Mutating an antibody Fv against methionyl-tRNA formyltransferase

A helical glutamate, met by two arginines and a phenylalanine of the starting antibody, was the most distinctive residue of this site on methionyl-tRNA formyltransferase from the Terrabacteria group. All structures and binding effects here were model predictions, and experiments might show something different.

Target sequence: MSKIIFMGTPDFSTSILEMLIEKEEVIAVVTQPDRPVGRKRVLTPPPVKQVAVAHQIPVYQPEKLVHSDELEQLLAMECDLIVTAAFGQLLPEQLLEHPRFWCCKRTRILIT

Starting Fv: VH: EVQLVQSGAEVKKPGASVKVSCKASGYTFTIASIYWVRQAPGQGLEWIGEIDPKNGNTNFNEKFKSRATLTVDTSTSTAYLELSSLRSEDTAVYYCARKQPHGYWGQGTLVTVSS VL: DIQMTQSPSSLSASVGDRVTITCKASQNIRRKLAWFQQKPGKAPKGLIYSARFLNSGVPSRFSGSGSGTDFTLTISSLQPEDFATYYCQQSFSDTLTFGQGTKVEIK

Numbering is sequential along each chain, not by an antibody scheme. Antibody residues carry VH or VL, and unprefixed residues belong to the target. That glutamate, E97, shared a helix with E93 and Q94, facing VL. VH covered the stretch from E72 to E78. Each candidate was made from the current lead, initially the starting Fv, and compared with it.

Candidate 1 combined VL Y49→D, at a framework tyrosine resting on Q94, with VL S91→Q, at a CDR-L3 position without steady contact. Computed binding held about level. The aspartate only grazed Q94 and the glutamine found no partner, suggesting that the tyrosine's packing was dispensable.

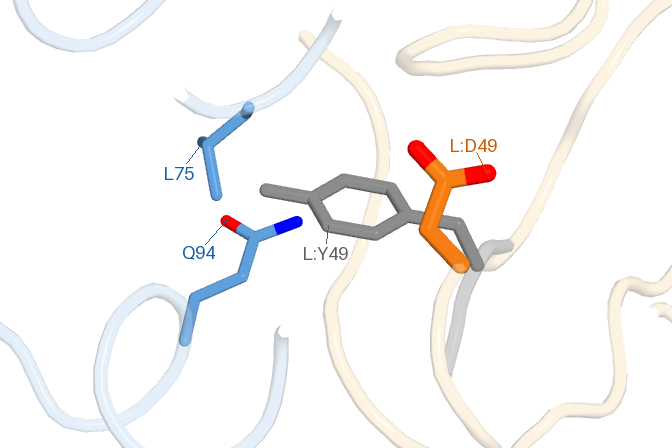
VL Y49→D beside L75 and Q94, with the old side chain gray, the new one orange and target residues blue. The close-ups each come from a single predicted structure, whose polar contacts are dashed; a bond that most other predictions lack is treated as absent in the text.

Candidate 2 carried VH K99→R and VL F53→D. The CDR-H3 lysine had formed a salt bridge with E78, and the CDR-L2 phenylalanine had lain across E93, Q94 and E97. The predicted loss was large, and the complex could not be placed reliably. An aspartate facing two glutamates was plausibly repelled, though the arginine may have contributed.

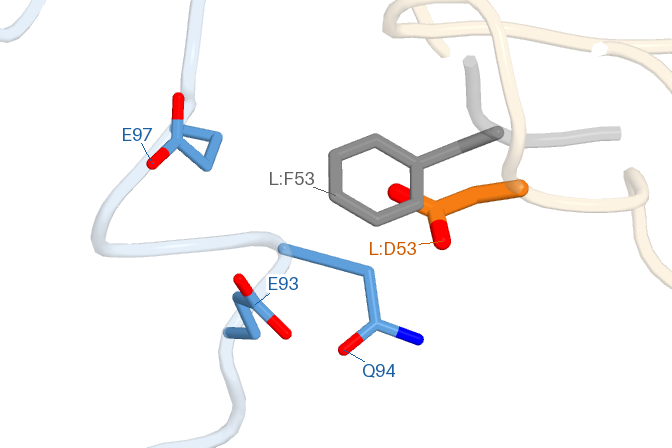
VL F53→D with E93, Q94 and E97.

Candidate 3 replaced the same ring through VL F53→S and added VH R98→K, where the arginine had brushed A76. Predicted affinity decreased sharply, again without a dependable binding geometry. Since serine is uncharged, losing the ring itself may have mattered in both candidates.

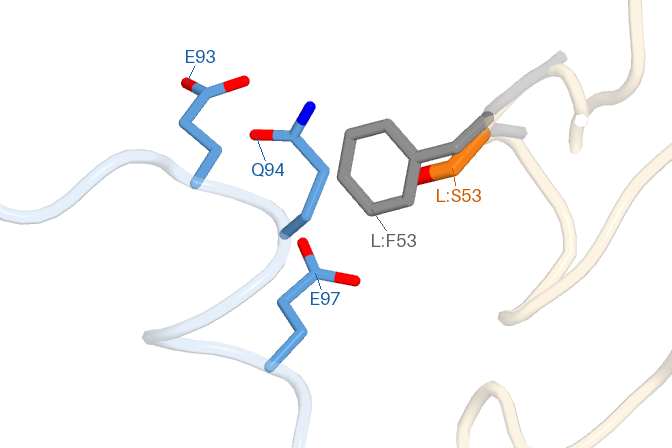
VL F53→S laid onto the earlier design's pose, with E93, Q94 and E97.

Candidate 4 changed CDR-L1 with VL I29→V and VL R31→K. The isoleucine had no lasting contact, while the arginine had paired with E97. A predicted gain made this the current lead. The lysine kept the salt bridge and also packed against E97, and VL F92 settled onto R100, although two backbone hydrogen bonds and the VH D52 bridge to K3 disappeared. Lysine perhaps fitted E97 better, but the valine could also have adjusted the loop.

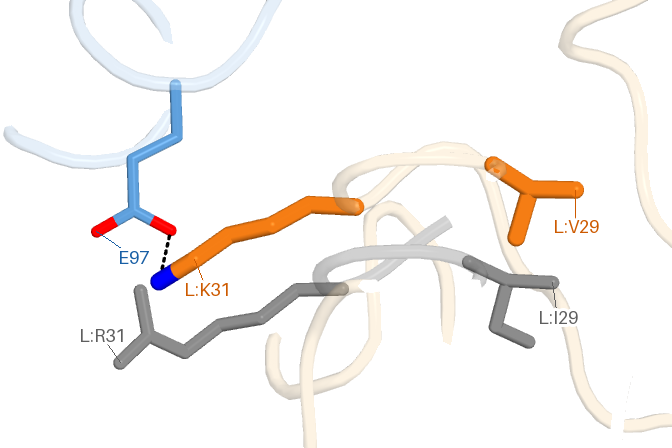
VL R31→K and VL I29→V with E97.

Candidate 5 paired VH P101→L with VL F92→Y. The proline had sat on L75 and A76, while the phenylalanine had touched R100 and F101 and hydrogen-bonded to R100 through its backbone. Computed binding went down steeply. Leucine retained both neighbors, but tyrosine kept only the R100 packing, and VH A32 left A76. Either larger side chain may have disturbed a close fit.

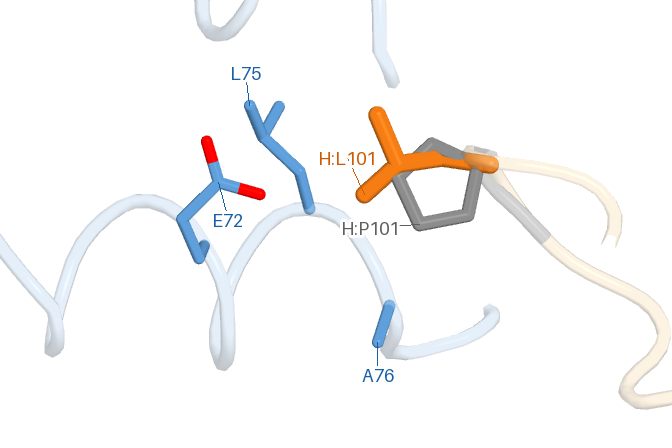
VH P101→L with E72, L75 and A76.

In candidate 6, VH K99→L and VL R52→S replaced the lysine bridging to E78 and the CDR-L2 arginine bridging to E93 and E97. A large predicted loss followed. Neither new residue held the target, and VL K31 lost its E97 bridge too. These acidic patches probably needed positive partners.

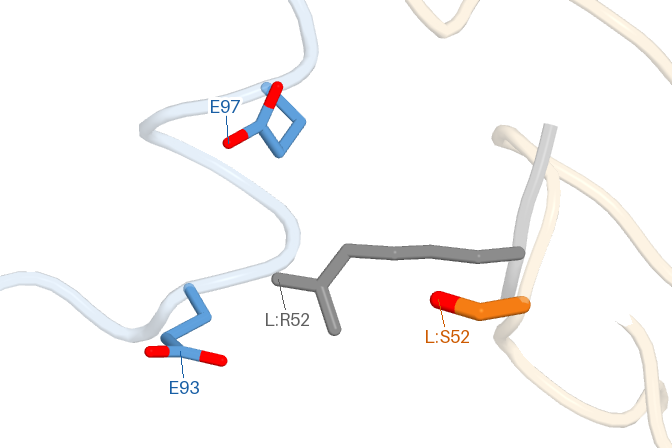
VL R52→S with E93 and E97.

Candidate 7 introduced VH Q100→N and VL F53→Y. The glutamine had touched A76 and E78 and hydrogen-bonded to the M77 backbone, and the ring had covered the E97 helix. Predicted affinity decreased. Tyrosine kept that packing and added a hydrogen bond to E97, whereas asparagine reached only A76 and VH P101 slipped off L75. The shorter amide seemed the likelier cause.

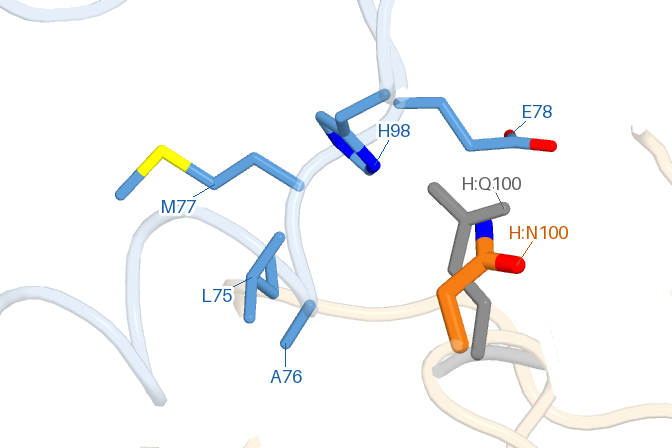
VH Q100→N with L75, A76, M77, E78 and H98.

Candidate 8 put VH Q100→Y at that glutamine, alongside VH D52→S at a CDR-H2 aspartate now just skimming K3. The result was a large predicted loss. No trustworthy pose emerged, so crowding by the tyrosine remained only a guess.

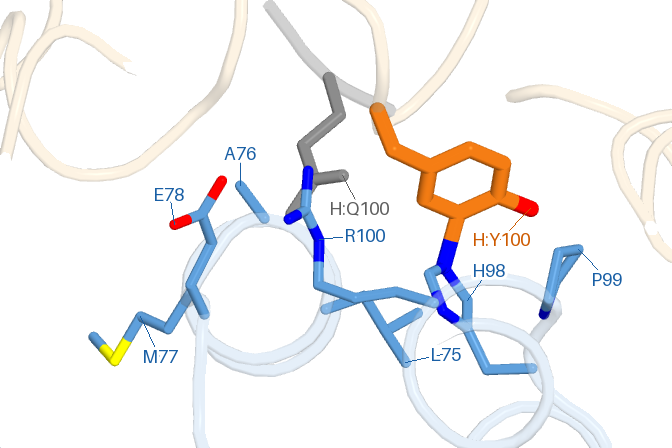
VH Q100→Y with L75 to E78 and H98 to R100.

Candidate 9 brought VH K54→N, at a lysine that grazed I27, and VL R52→N, at the partner of E93 and E97. Computed binding went far down. Neither asparagine made steady contact, and the VL K31 bridge to E97 vanished again. As with serine, a short neutral side chain apparently could not replace the arginine's reach and charge.

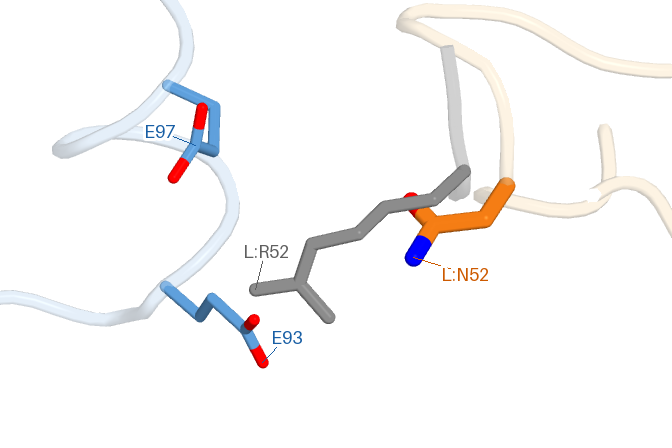
VL R52→N with E93 and E97.

Candidate 10 combined VL R30→L and VL K31→S. The arginine had leaned on F101 and W102, and the lysine had bridged to E97. Predicted affinity decreased greatly. Leucine hardly reached R100 and serine hardly reached E97, so CDR-L1 had probably lost two footholds, despite new backbone hydrogen bonds from VL K32.

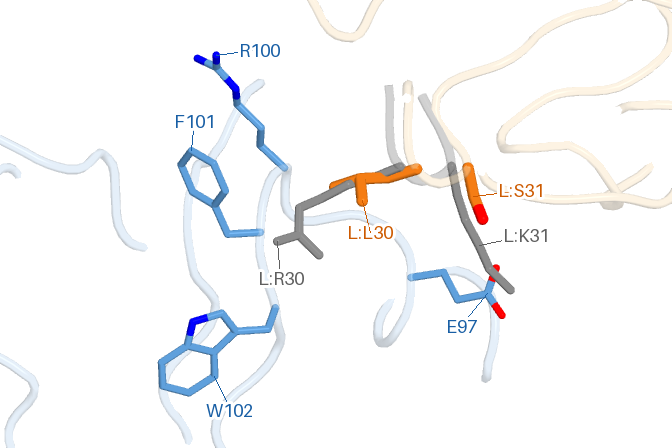
VL R30→L and VL K31→S with E97, R100, F101 and W102.

Candidate 11 altered CDR-L2 with VL S50→T and VL N55→S. The serine had only brushed E97, and the asparagine had no regular partner. Computed binding went up, and this became the current lead. Threonine packed against E97, while VL S55 stayed out of contact and VH Q100 left E78. The added methyl group plausibly filled a small gap, though it was never tested alone.

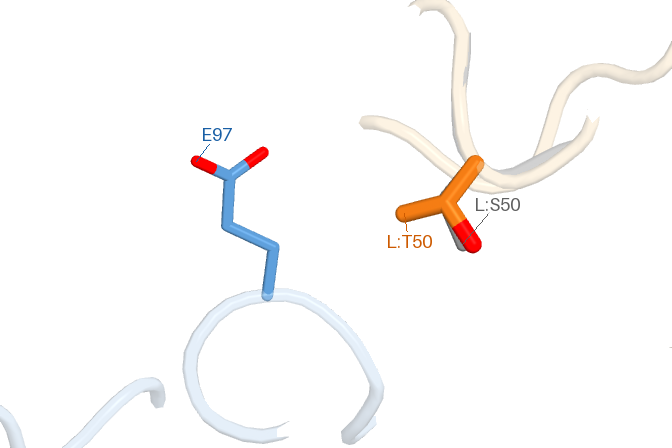
VL S50→T with E97.

Candidate 12 carried VH S33→N, at a serine marginally touching E78, and VL K32→R, at a lysine hydrogen-bonded to the H98 backbone. Predicted affinity was essentially unchanged, so the lead stood. Arginine kept that bond and added an E78 salt bridge, a C79 backbone bond and packing on R100, while asparagine made no steady contact. The richer contacts did not explain the flat result.

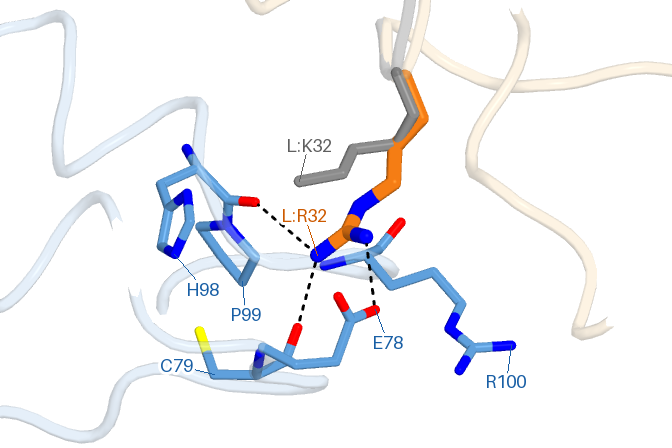
VL K32→R with E78, C79, H98, P99 and R100.

Candidate 13 made VL R30→K and VL F92→V. In this lead the arginine hydrogen-bonded to the backbone of R100 and F101, and the phenylalanine lay against both. There was a large predicted loss. Both replacements disengaged, and VL K31 and VL T50 stopped packing on E97. Gripping this loop may require arginine's several hydrogen bond donors, a broad ring, or both.

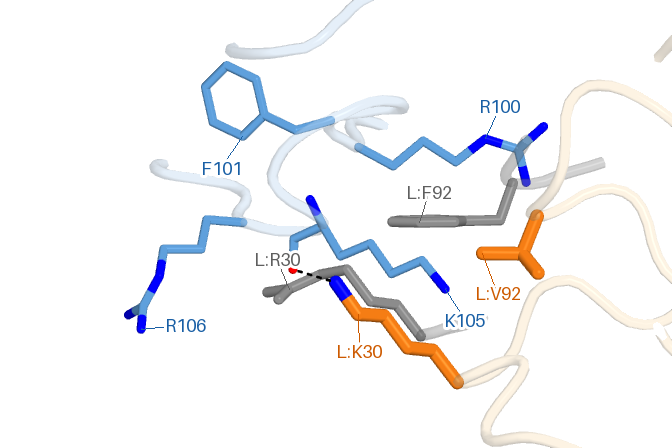
VL R30→K and VL F92→V with R100, F101, K105 and R106.

Candidate 14 joined VH P101→R, at the proline on L75 and A76, to VL R30→L, at that backbone-binding arginine. Computed binding dropped heavily. The new arginine bridged to E72 but gave up A76, and leucine touched F101 without the hydrogen bonds, which its side chain cannot make. The added salt bridge apparently could not compensate.

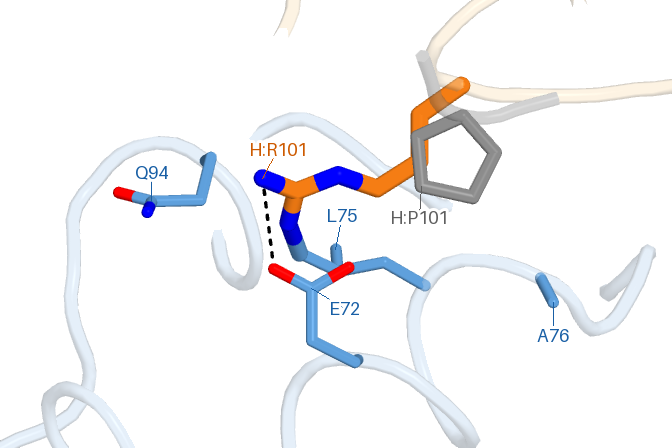
VH P101→R with E72, L75, A76 and Q94.

Candidate 15 repeated VL K32→R at the lysine bound to H98, now with VL T95→P at a noncontacting CDR-L3 position. It gave a predicted loss. Arginine again bridged to E78, while VH K99 lost its packing there. Given candidate 12, the proline was the likelier cause, perhaps by constraining its loop.

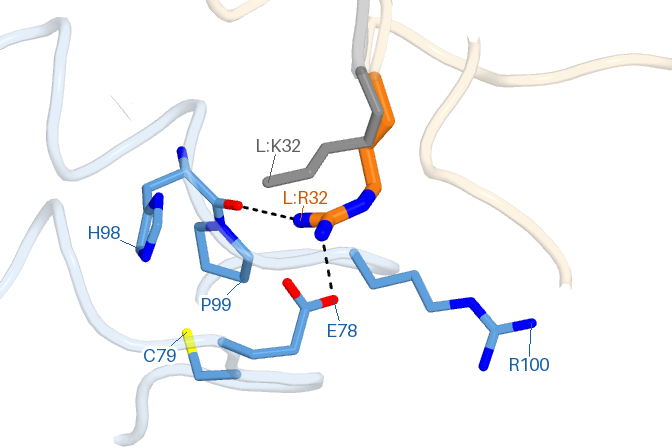
VL K32→R among E78, C79, H98, P99 and R100.

Candidate 16 combined VH I31→L with VL R30→D. The CDR-H1 isoleucine had nestled against Q73, A76 and M77, and the arginine had held the backbone of R100 and F101. Predicted affinity decreased steeply, leaving no reliable pose. Charge reversal and the removal of hydrogen bond donors offered one explanation, but leucine's different branching could also have mattered.

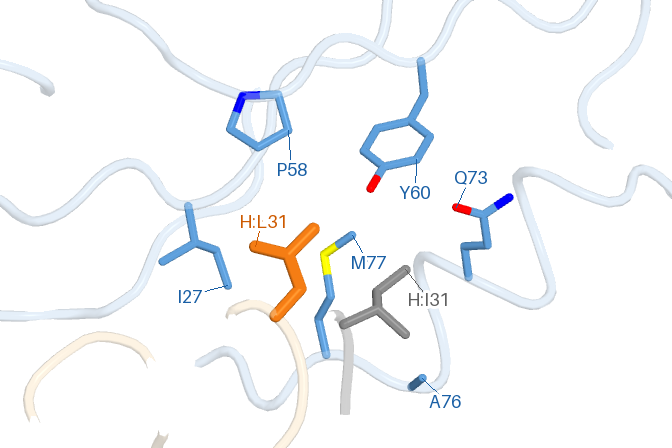
VH I31→L with I27, P58, Y60, Q73, A76 and M77.

Candidate 17 paired VH Y35→M, at a tyrosine without steady contact, with VL K32→R at the H98 partner. Computed binding scarcely moved, and neither mutation was kept. The E78 bridge reappeared and VL gained contacts with W102, but VL R30 stopped packing on F101. These shifts may have offset each other.

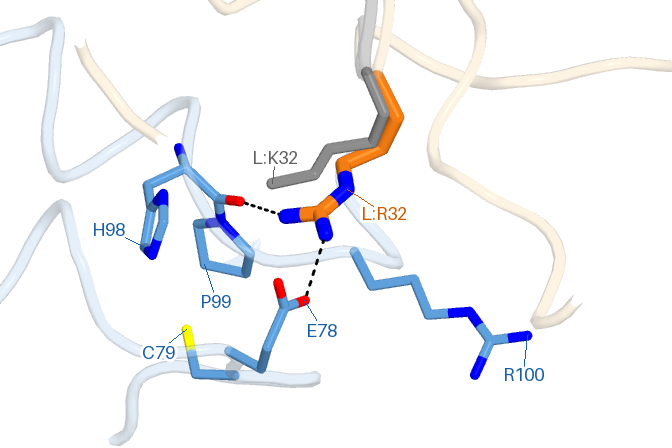
VL K32→R beside E78, C79, H98, P99 and R100.

Candidate 18 carried VL K31→R, at the lysine on E97, and VL F92→E, at the ring on R100 and F101. The predicted loss was large. Glutamate found no partner, and the arginine sat near the like-charged K105 instead of E97. Because arginine there had bridged to E97 in the starting Fv, removing the ring may have shifted the interface.

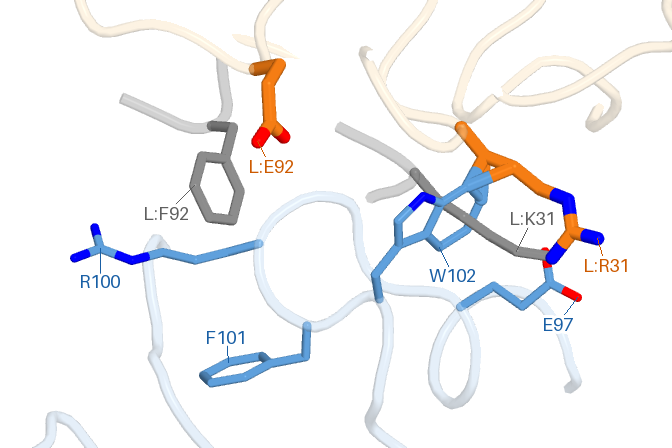
VL K31→R and VL F92→E with E97, R100, F101 and W102.

The best design overall was candidate 11, carrying VL I29→V, VL R31→K, VL S50→T and VL N55→S with VH unchanged. It showed a large predicted gain over the start, with moderate confidence in the modelled interface.

Final Fv: VH: EVQLVQSGAEVKKPGASVKVSCKASGYTFTIASIYWVRQAPGQGLEWIGEIDPKNGNTNFNEKFKSRATLTVDTSTSTAYLELSSLRSEDTAVYYCARKQPHGYWGQGTLVTVSS VL: DIQMTQSPSSLSASVGDRVTITCKASQNVRKKLAWFQQKPGKAPKGLIYTARFLSSGVPSRFSGSGSGTDFTLTISSLQPEDFATYYCQQSFSDTLTFGQGTKVEIK

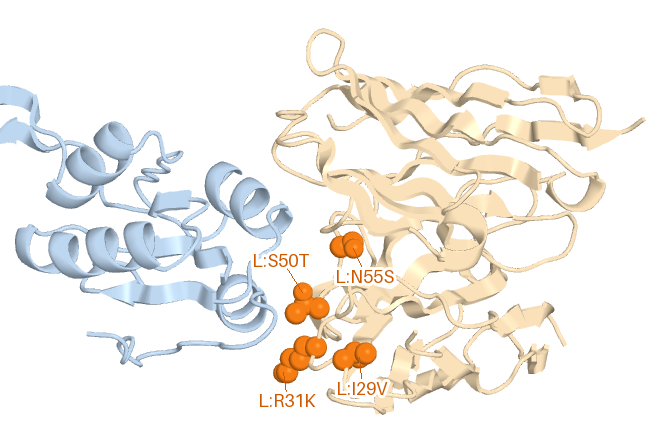
The final complex, with the target pale blue, the Fv pale orange and side chains that differ from the start as orange spheres.

Since mutations came in pairs, preferences at single positions remained inferences. The predictions favored long positive side chains facing the glutamates: VL R52 at E93 and E97, VL K31 at E97 and VH K99 at E78. They also favored close packing around E97, from a ring at VL F53 and a small branched residue at VL T50. The R100 and F101 loop was best served by the hydrogen bonds of VL R30 and the ring of VL F92, and the patch around A76 by the nonpolar VH I31, VH A32 and VH P101, with VH H102 bonding to E72 nearby.

The predictions disfavored candidates that neutralized those positive residues, put small or acidic side chains in place of either phenylalanine, or replaced VL R30, VH Q100 or VH P101. Extra salt bridges, such as the one from VL K32→R, brought no predicted gain in the pairings tried.